Side-chain swaps in a minibinder against cobyric acid synthase

The starting design is a helical minibinder of 63 residues, modelled against the GATase cobBQ-type domain of cobyric acid synthase from Listeria monocytogenes serovar 1/2a. Every structure and effect described here is computed, and none rests on a binding measurement.

Target sequence: LLDIAIICLPRISNFTDFHSLEIQPEISLRYIRNLADFGKPDLVIIPGSKNTLEDMAFLEESGLKKAIQNFAENAGKVIGICGGYQMLGQKMLDPDQVESKQLEIAGLGLLDTETIFLDQKRTTQITGVTHSGEAVEGYEIHMGETKRGESTSPFCKIKAVNGNEETHQDGAISANKNIIGTYIHGIFDNDVF

Starting design: MTRERRLRREFVRLIQLVKGKNPQKFNELIFDFLMFVKYRGSGDGLELAKELYEKAKRMAAEN

Backbone model:
């Protein structure tokens, strides 16, 4: 079986992102809440969060931050979605205190990205292609802007937004391709929404 | 068991064999499997399963 560990953040959002994986007989999907349960997974997924900055503090206090960093440094694969993508970066800026009272928090440092939280939420339905050419669809949810540095490349190219032709890039992938971040929810679903 | 399901099980077995030999190829095959999940039970599912199986076989044979 493929052992997929989802980090069960205290303020986790969008549990439905993983339903398609959960029902696969070839996948052992487990939600982990503490360091003792981390184990030796094949893949770590950091889900979205209703408060990314507070859940980043949880990762630090629980020891999961260091466990994820060590896993990634040993070529382990990590995927971050929405808030999880924001956490993968170098730092997160919250000048308007949208997420917390802190103005800046260091991320996991696994992607060369920086995120600024904004007061607006944008939700769009999208289609596009991943960095390796696979079709992708889902909905893009932004509660901030993430900028890529020189050592990352886009995870995907969006080709349509709400049924209209529009192109832009989303997400980031590390140089050695083991770390992926994206704002797209529903990327694992095979159902037409 | 369908032919697609049998190939899916073999694909997972092959990517586990790659795990210790080549972490980058292992990570690529995991991502390929995740993307394949979205096409399970579709009309193209068997062809995708065959392609992924042959890719995993090739990668498992490499040193």
């Amino acid at each position: 079986l493929l052992d997929i560990a989802i980090i069960c953040l205290p303020r986790i959002s969008n549990f439905t992102d993983f339903h398609s994986l959960e029902i696969q007989p070839e996948i052992s999907l487990r939600y982990i809440r503490n360091l003792a349960d981390f184990g030796k997974p094949d893949l770590v997924i950091i889900p979205g969060s209703k408060n990314t900055l507070e859940d980043m503090a949880f990762l630090e206090e629980s020891g999961l931050k260091k466990a994820i960093q060590n896993f990634a440094e040993n070529a382990g694969k990590v995927i971050g979605i929405c808030g999880g993508y924001q956490m993968l970066g170098q730092k997160m800026l919250d000048p308007d205190q949208v997420e917390s009272k802190q103005l800046e928090i260091a991320g996991l440092g696994l992607l060369d990205t920086e995120t600024i939280f904004l007061d607006q939420k944008r939700t769009t339905q999208i289609t596009g292609v991943t960095h390796s050419g696979e079709a992708v669809e889902g909905y893009e949810i932004h509660m901030g802007e993430t900028k890529r540095g020189e050592s990352t490349s886009p995870f995907c190219k969006i080709k349509a937004v709400n049924g209209n032709e529009e192109t832009h890039q989303d997400g980031a992938i590390s140089a050695n391709k083991n770390i992926i971040g994206t704002y797209i929810h529903g990327i694992f679903d095979n159902d037409v929404f | 068991m369908t032919r697609e399901r049998r190939l899916r099980r073999e694909f997972v077995r092959l990517i586990q064999l790659v795990k210790g030999k080549n972490p980058q190829k292992f990570n690529e095959l995991i991502f390929d499997f995740l993307m394949f999940v979205k096409y399970r039970g579709s009309g193209d599912g068997l062809e995708l399963a065959k392609e992924l199986y042959e890719k995993a076989k090739r990668m498992a044979a490499e040193n």

Binder helix 2 supplies most of the interface. Its F31 rests against target F155 and I180, F33 against target L2 and I27, and L34 against target L21, L43 and F188. Outside this helix, binder R8 and K19 form salt bridges with target E26 and D42, respectively. Residues below belong to the binder unless marked as the target's. Each trial is compared with the template, the best design up to that point.

(1) With F33→L and R40→Y, predicted affinity decreases. Leucine keeps the contact with target L2 but no longer reaches target I27, while tyrosine trades arginine's contact with target I23 for a glancing one with target N190. The smaller side chain at 33 may underfill its hydrophobic site, though the swaps are not tested separately.

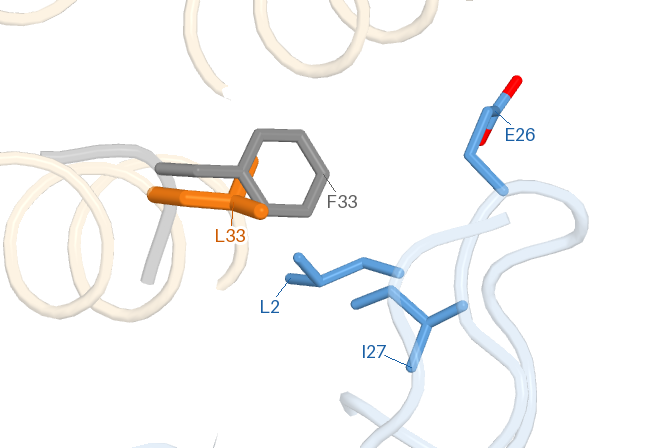
F33→L beside target L2, E26 and I27, with the old side chain gray, the new one orange and target residues blue. Only one of the repeated predictions is pictured each time, with dashes for its possible hydrogen bonds; a bond that most other predictions lack is treated as absent in the text.

(2) Pairing I30→Y with F33→L is predicted to be deleterious. In the template, I30 lies against target D42 and K77. Tyrosine may be too bulky there, but the variant cannot be placed reliably, so its contacts offer no explanation.

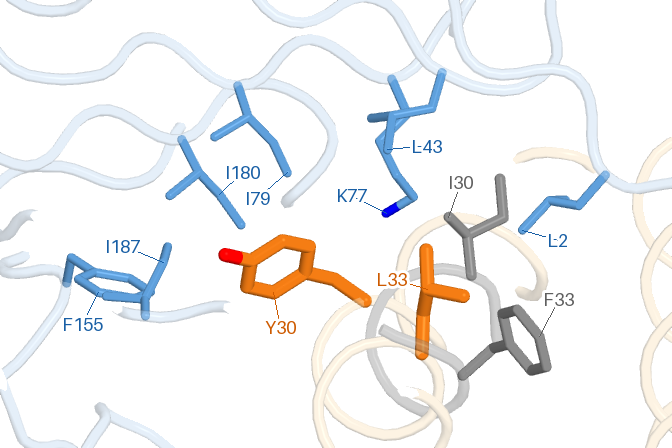
I30→Y and F33→L near target L2, L43 and K77, with the old binder overlaid on the new pose.

(3) K19→Y, V37→Q and K38→L together decrease predicted affinity sharply. The swaps remove the charge that pairs with target D42, put a polar group where valine meets target L21, and delete the amine that bonds to the backbone of target A135. Any of these could matter, and the new binding geometry is uncertain.

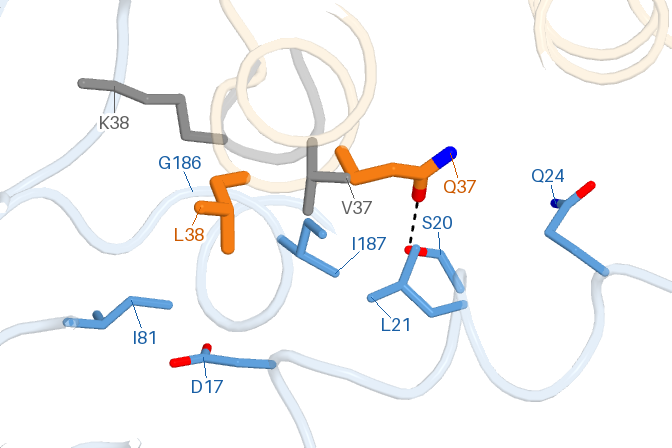
K38→L and V37→Q near target L21, Q24 and I187, with the old binder overlaid on the new pose.

(4) With N27→R, F33→Y and R40→L, predicted affinity increases greatly, and this variant becomes the template. R27 keeps the hydrogen bond to the backbone of target A75 and lies more broadly along the target loop through G76 to K77. Y33 preserves the ring's contacts with target L2 and I27, whereas L40 has no lasting partner. The gain cannot be assigned to any one swap.

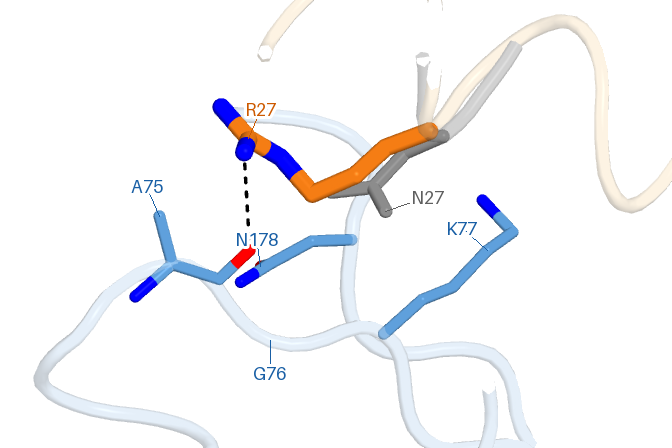
N27→R beside target A75, G76 and K77.

(5) The pair Q16→K and G41→R is predicted to be strongly deleterious. Lysine still touches target L1 but loses glutamine's hydrogen bond to its backbone. Arginine presses against target N190, which glycine only grazes. These modest changes do not readily explain so large a penalty.

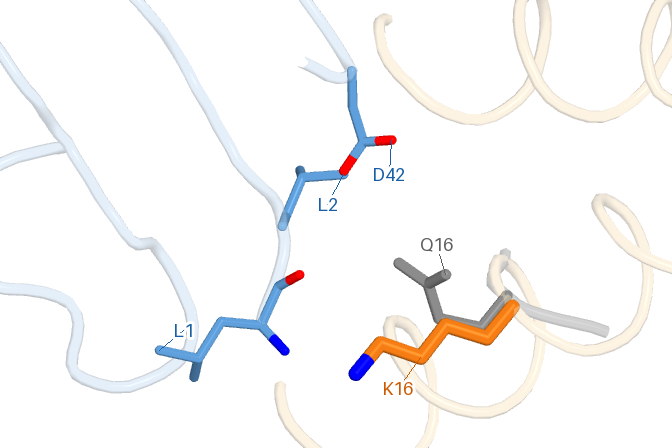
Q16→K beside target L1, L2 and D42.

(6) R27→N with D32→I is predicted to be beneficial, and both are carried forward. Asparagine retains the hydrogen bonds to target A75 and K77, so these do not require arginine. Isoleucine replaces a negative charge close to target E134 with a packing contact, plausibly relieving repulsion. K38 also gains bonds to the backbone of target G186 and I187.

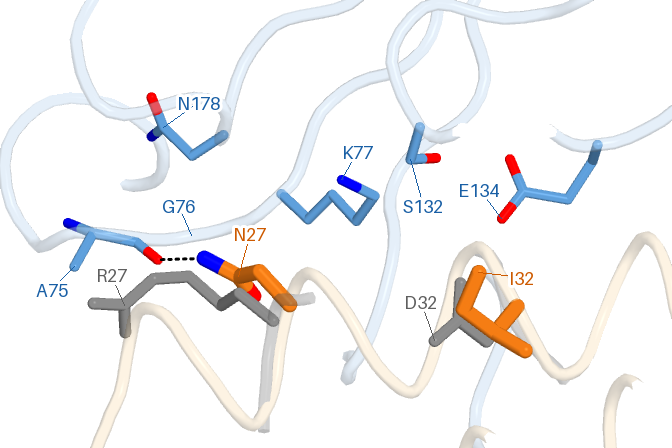
R27→N and D32→I with target A75, K77 and E134.

(7) Predicted affinity decreases with K38→A and L40→R. Lysine bonds to the backbone of target G186, I187 and D189, as suits an amine facing loop carbonyls, while alanine only touches target F188. R40 adds a hydrogen bond to target N190, yet either swap could be responsible for the loss.

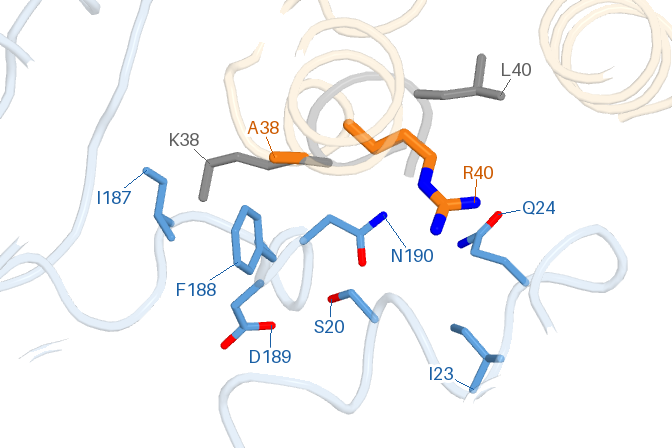
K38→A and L40→R near target I187, F188 and N190.

(8) F26→H with V37→I is predicted to be neutral, so the template stands. Histidine sits against target D42 as phenylalanine does, and isoleucine keeps valine's contact with target Q24. Similar shapes appear to do similar work.

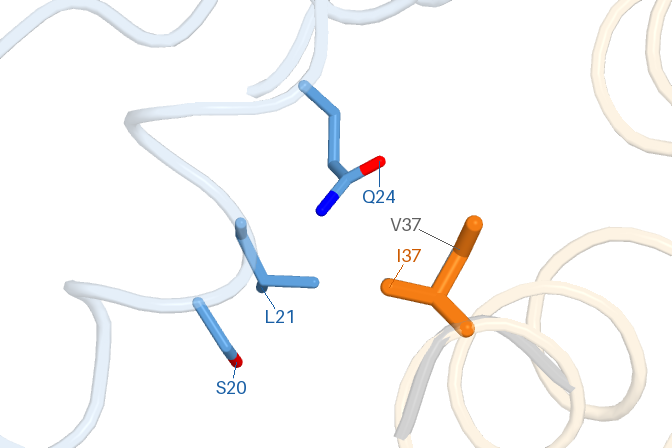
V37→I beside target S20, L21 and Q24.

(9) L34→Y and Y39→F bring a large decrease in predicted affinity, and no dependable pose emerges. In the template, L34 nestles among target L21, L43 and F188, where a larger, more polar ring may fit poorly. Phenylalanine at 39 lacks the hydroxyl available for bonding to the backbone of target A135, offering another possible cause.

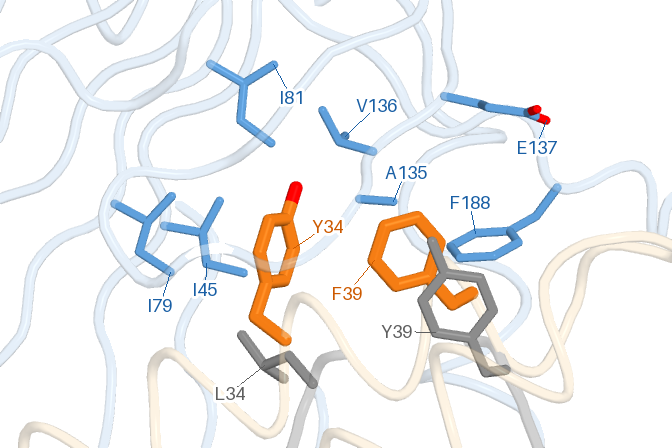
L34→Y and Y39→F near target I79, A135 and F188.

(10) Predicted affinity is essentially unchanged by K38→S and L52→K, and neither is kept. Serine gives up lysine's bonds to the target backbone but hydrogen-bonds to target N190. On helix 3, K52 turns a marginal contact with target E134 into a salt bridge. Gains and losses may cancel, or both may be small.

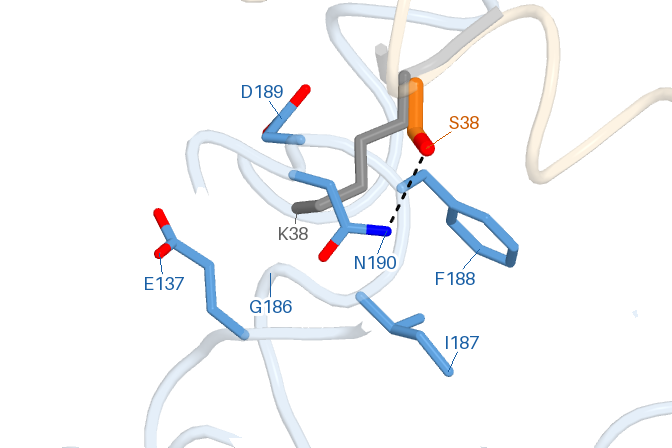
K38→S beside the target loop from G186 to N190.

(11) The combination R8→N, K19→N and F31→K is predicted to be highly deleterious. The asparagines replace salt bridges to target E26 and D42 with hydrogen bonds. K31 pairs with target E134 but abandons target F155 and F188. The new polar contacts seem a poor exchange for aromatic packing and the original charge pairs.

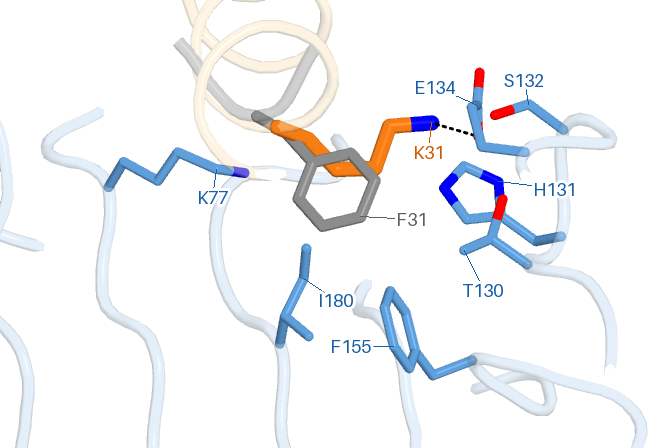
F31→K among target H131, E134, F155 and I180.

(12) With F26→H and Y33→F, predicted affinity increases slightly, giving a new template. Histidine loosens the contact with target D42, and phenylalanine covers target L2 and I27 just as tyrosine does. The hydroxyl appears dispensable, but the contacts do not explain the small gain.

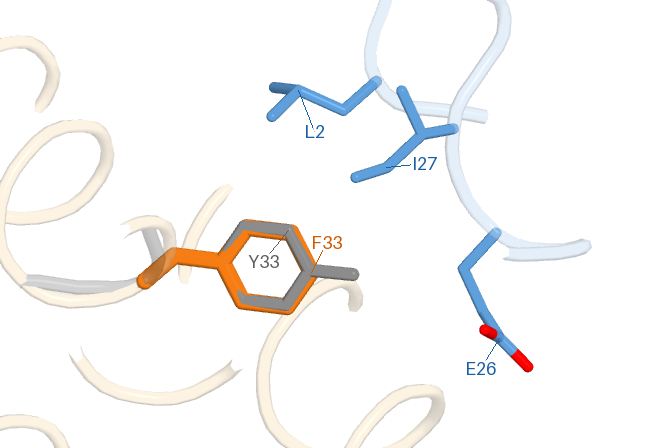
Y33→F beside target L2, E26 and I27.

(13) V12→N, N27→F and L52→N decrease predicted affinity steeply and leave the pose unresolved. In the template, V12 and L52 only brush target E26 and E134, whereas the N27 side chain bonds to the backbone of target A75. Phenylalanine cannot make that bond, though the new asparagines might also destabilize the binder's helices.

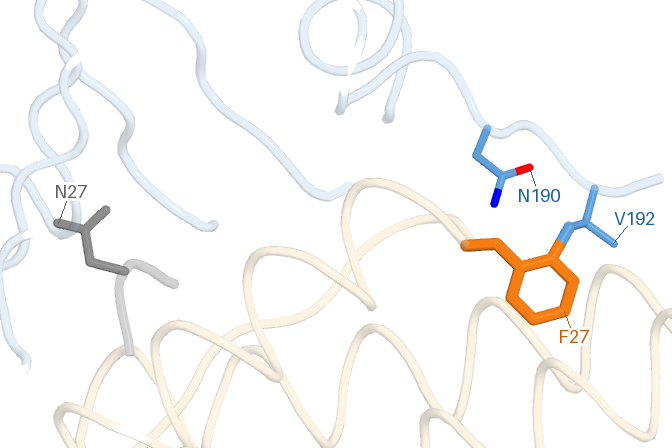
N27→F with target N190 and V192, the old binder overlaid on the new pose.

(14) Together, R5→E, I32→Q and K38→A are predicted to be neutral and are not adopted. Position 5 loses its salt bridge to target E26, and position 32 eases away from target E134. A38 touches target F188 and N190 without lysine's hydrogen bonds. New contacts from Y39 and S42 to target F193 may compensate, but K38 does not appear essential.

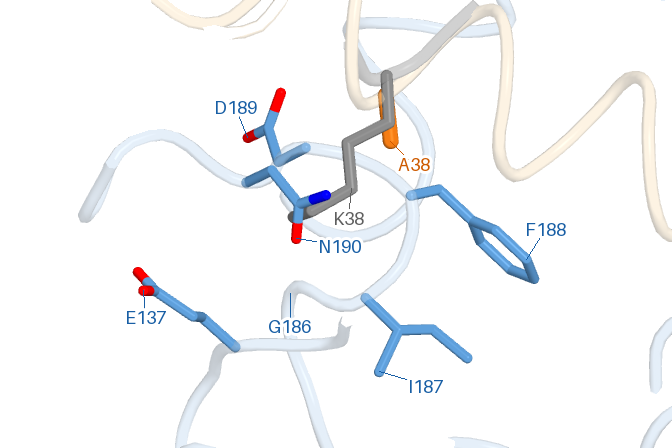
K38→A beside target I187, F188 and N190.

(15) On the current template, K38→A with L40→R is again predicted to be deleterious. Lysine's bonds to the target loop disappear, and arginine merely skims target S20, I23 and Q24. Since A38 is tolerated in trial 14, suspicion falls on R40 or on the combination.

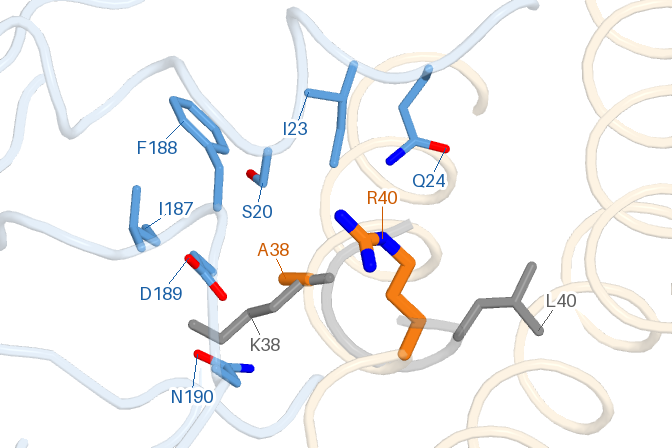
K38→A and L40→R near target S20, I23, Q24 and F188.

(16) Predicted affinity decreases with R5→W and N27→H. Tryptophan forfeits the salt bridge to target E26 and the contact with target P25. Histidine keeps asparagine's hydrogen bonds and also reaches target K177 and N178, but I30 loses target L2 and F31 loses target H131. Added contact at the edge may come at the expense of central packing.

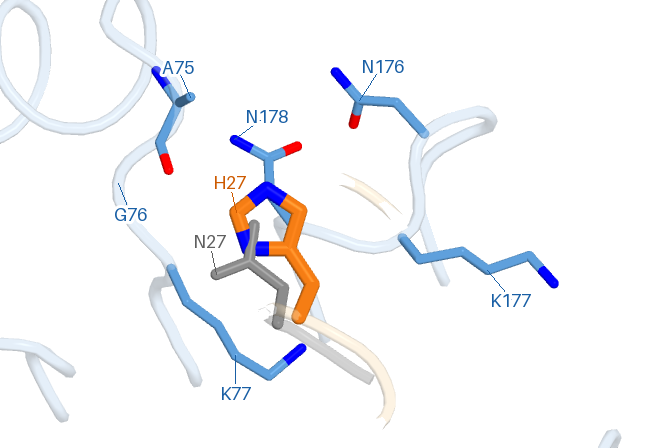
N27→H among target A75, K77, K177 and N178.

(17) The set I15→Y, H26→Y and N27→E is predicted to be deleterious. Y15 makes firmer contact with target L2, and Y26 hydrogen-bonds to target D42. Glutamate forms a salt bridge with target K77 but cannot donate asparagine's bond to the backbone of target A75. That loss, or the withdrawal of F31 from target H131 and I180, may outweigh the additions.

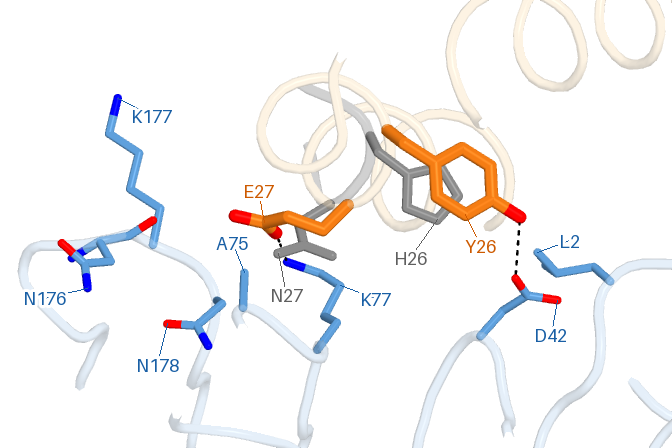
N27→E and H26→Y near target D42, A75 and K77.

(18) P23→I with I32→Q leaves predicted affinity about level, and the template is retained. Isoleucine meets target A75 more fully than proline does, while glutamine scarcely reaches target E134. As in trial 14, this suggests that avoiding a negative charge at 32 matters more than hydrophobic packing there.

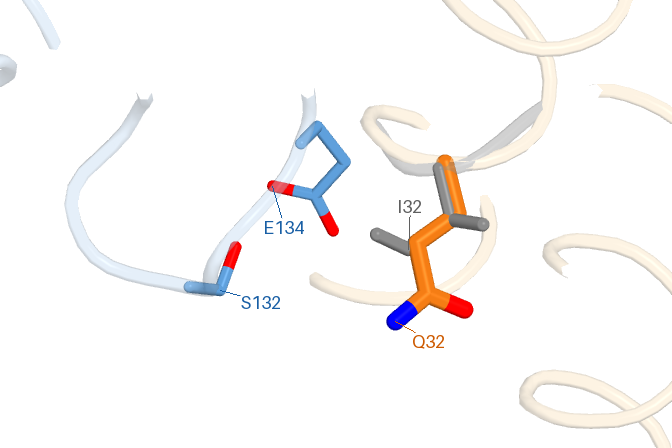
I32→Q beside target S132 and E134.

The best design overall is the template from trial 12. It differs from the start by F26→H, D32→I and R40→L, and its predicted affinity is much higher, with a confidently modelled interface.

Final design: MTRERRLRREFVRLIQLVKGKNPQKHNELIFIFLMFVKYLGSGDGLELAKELYEKAKRMAAEN

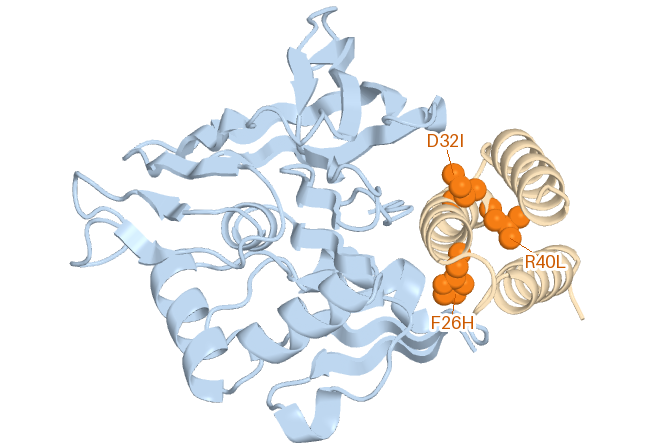
The final complex, with the target pale blue, the binder pale orange and side chains that differ from the start as orange spheres.

The predictions favor a hydrophobic face on binder helix 2: I30 against target L2 and L43, aromatic F31 against target F155 and I180, an aromatic ring at 33 spanning target L2 and I27, and L34 against target L21 and F188. Around it, they favor a hydrogen-bond donor such as asparagine or arginine at 27, a tyrosine at 39 to meet the target backbone, and positive charges at 8 and 19 opposite target E26 and D42. Lysine suits position 38, although smaller residues are tolerated in some combinations.

The predictions disfavor an acid at 32 beside target E134, arginine in place of leucine at 40, tyrosine at 30 or 34, lysine at 31, leucine at 33, and K16 paired with R41. Because every trial combines swaps, these preferences for individual positions remain inferences.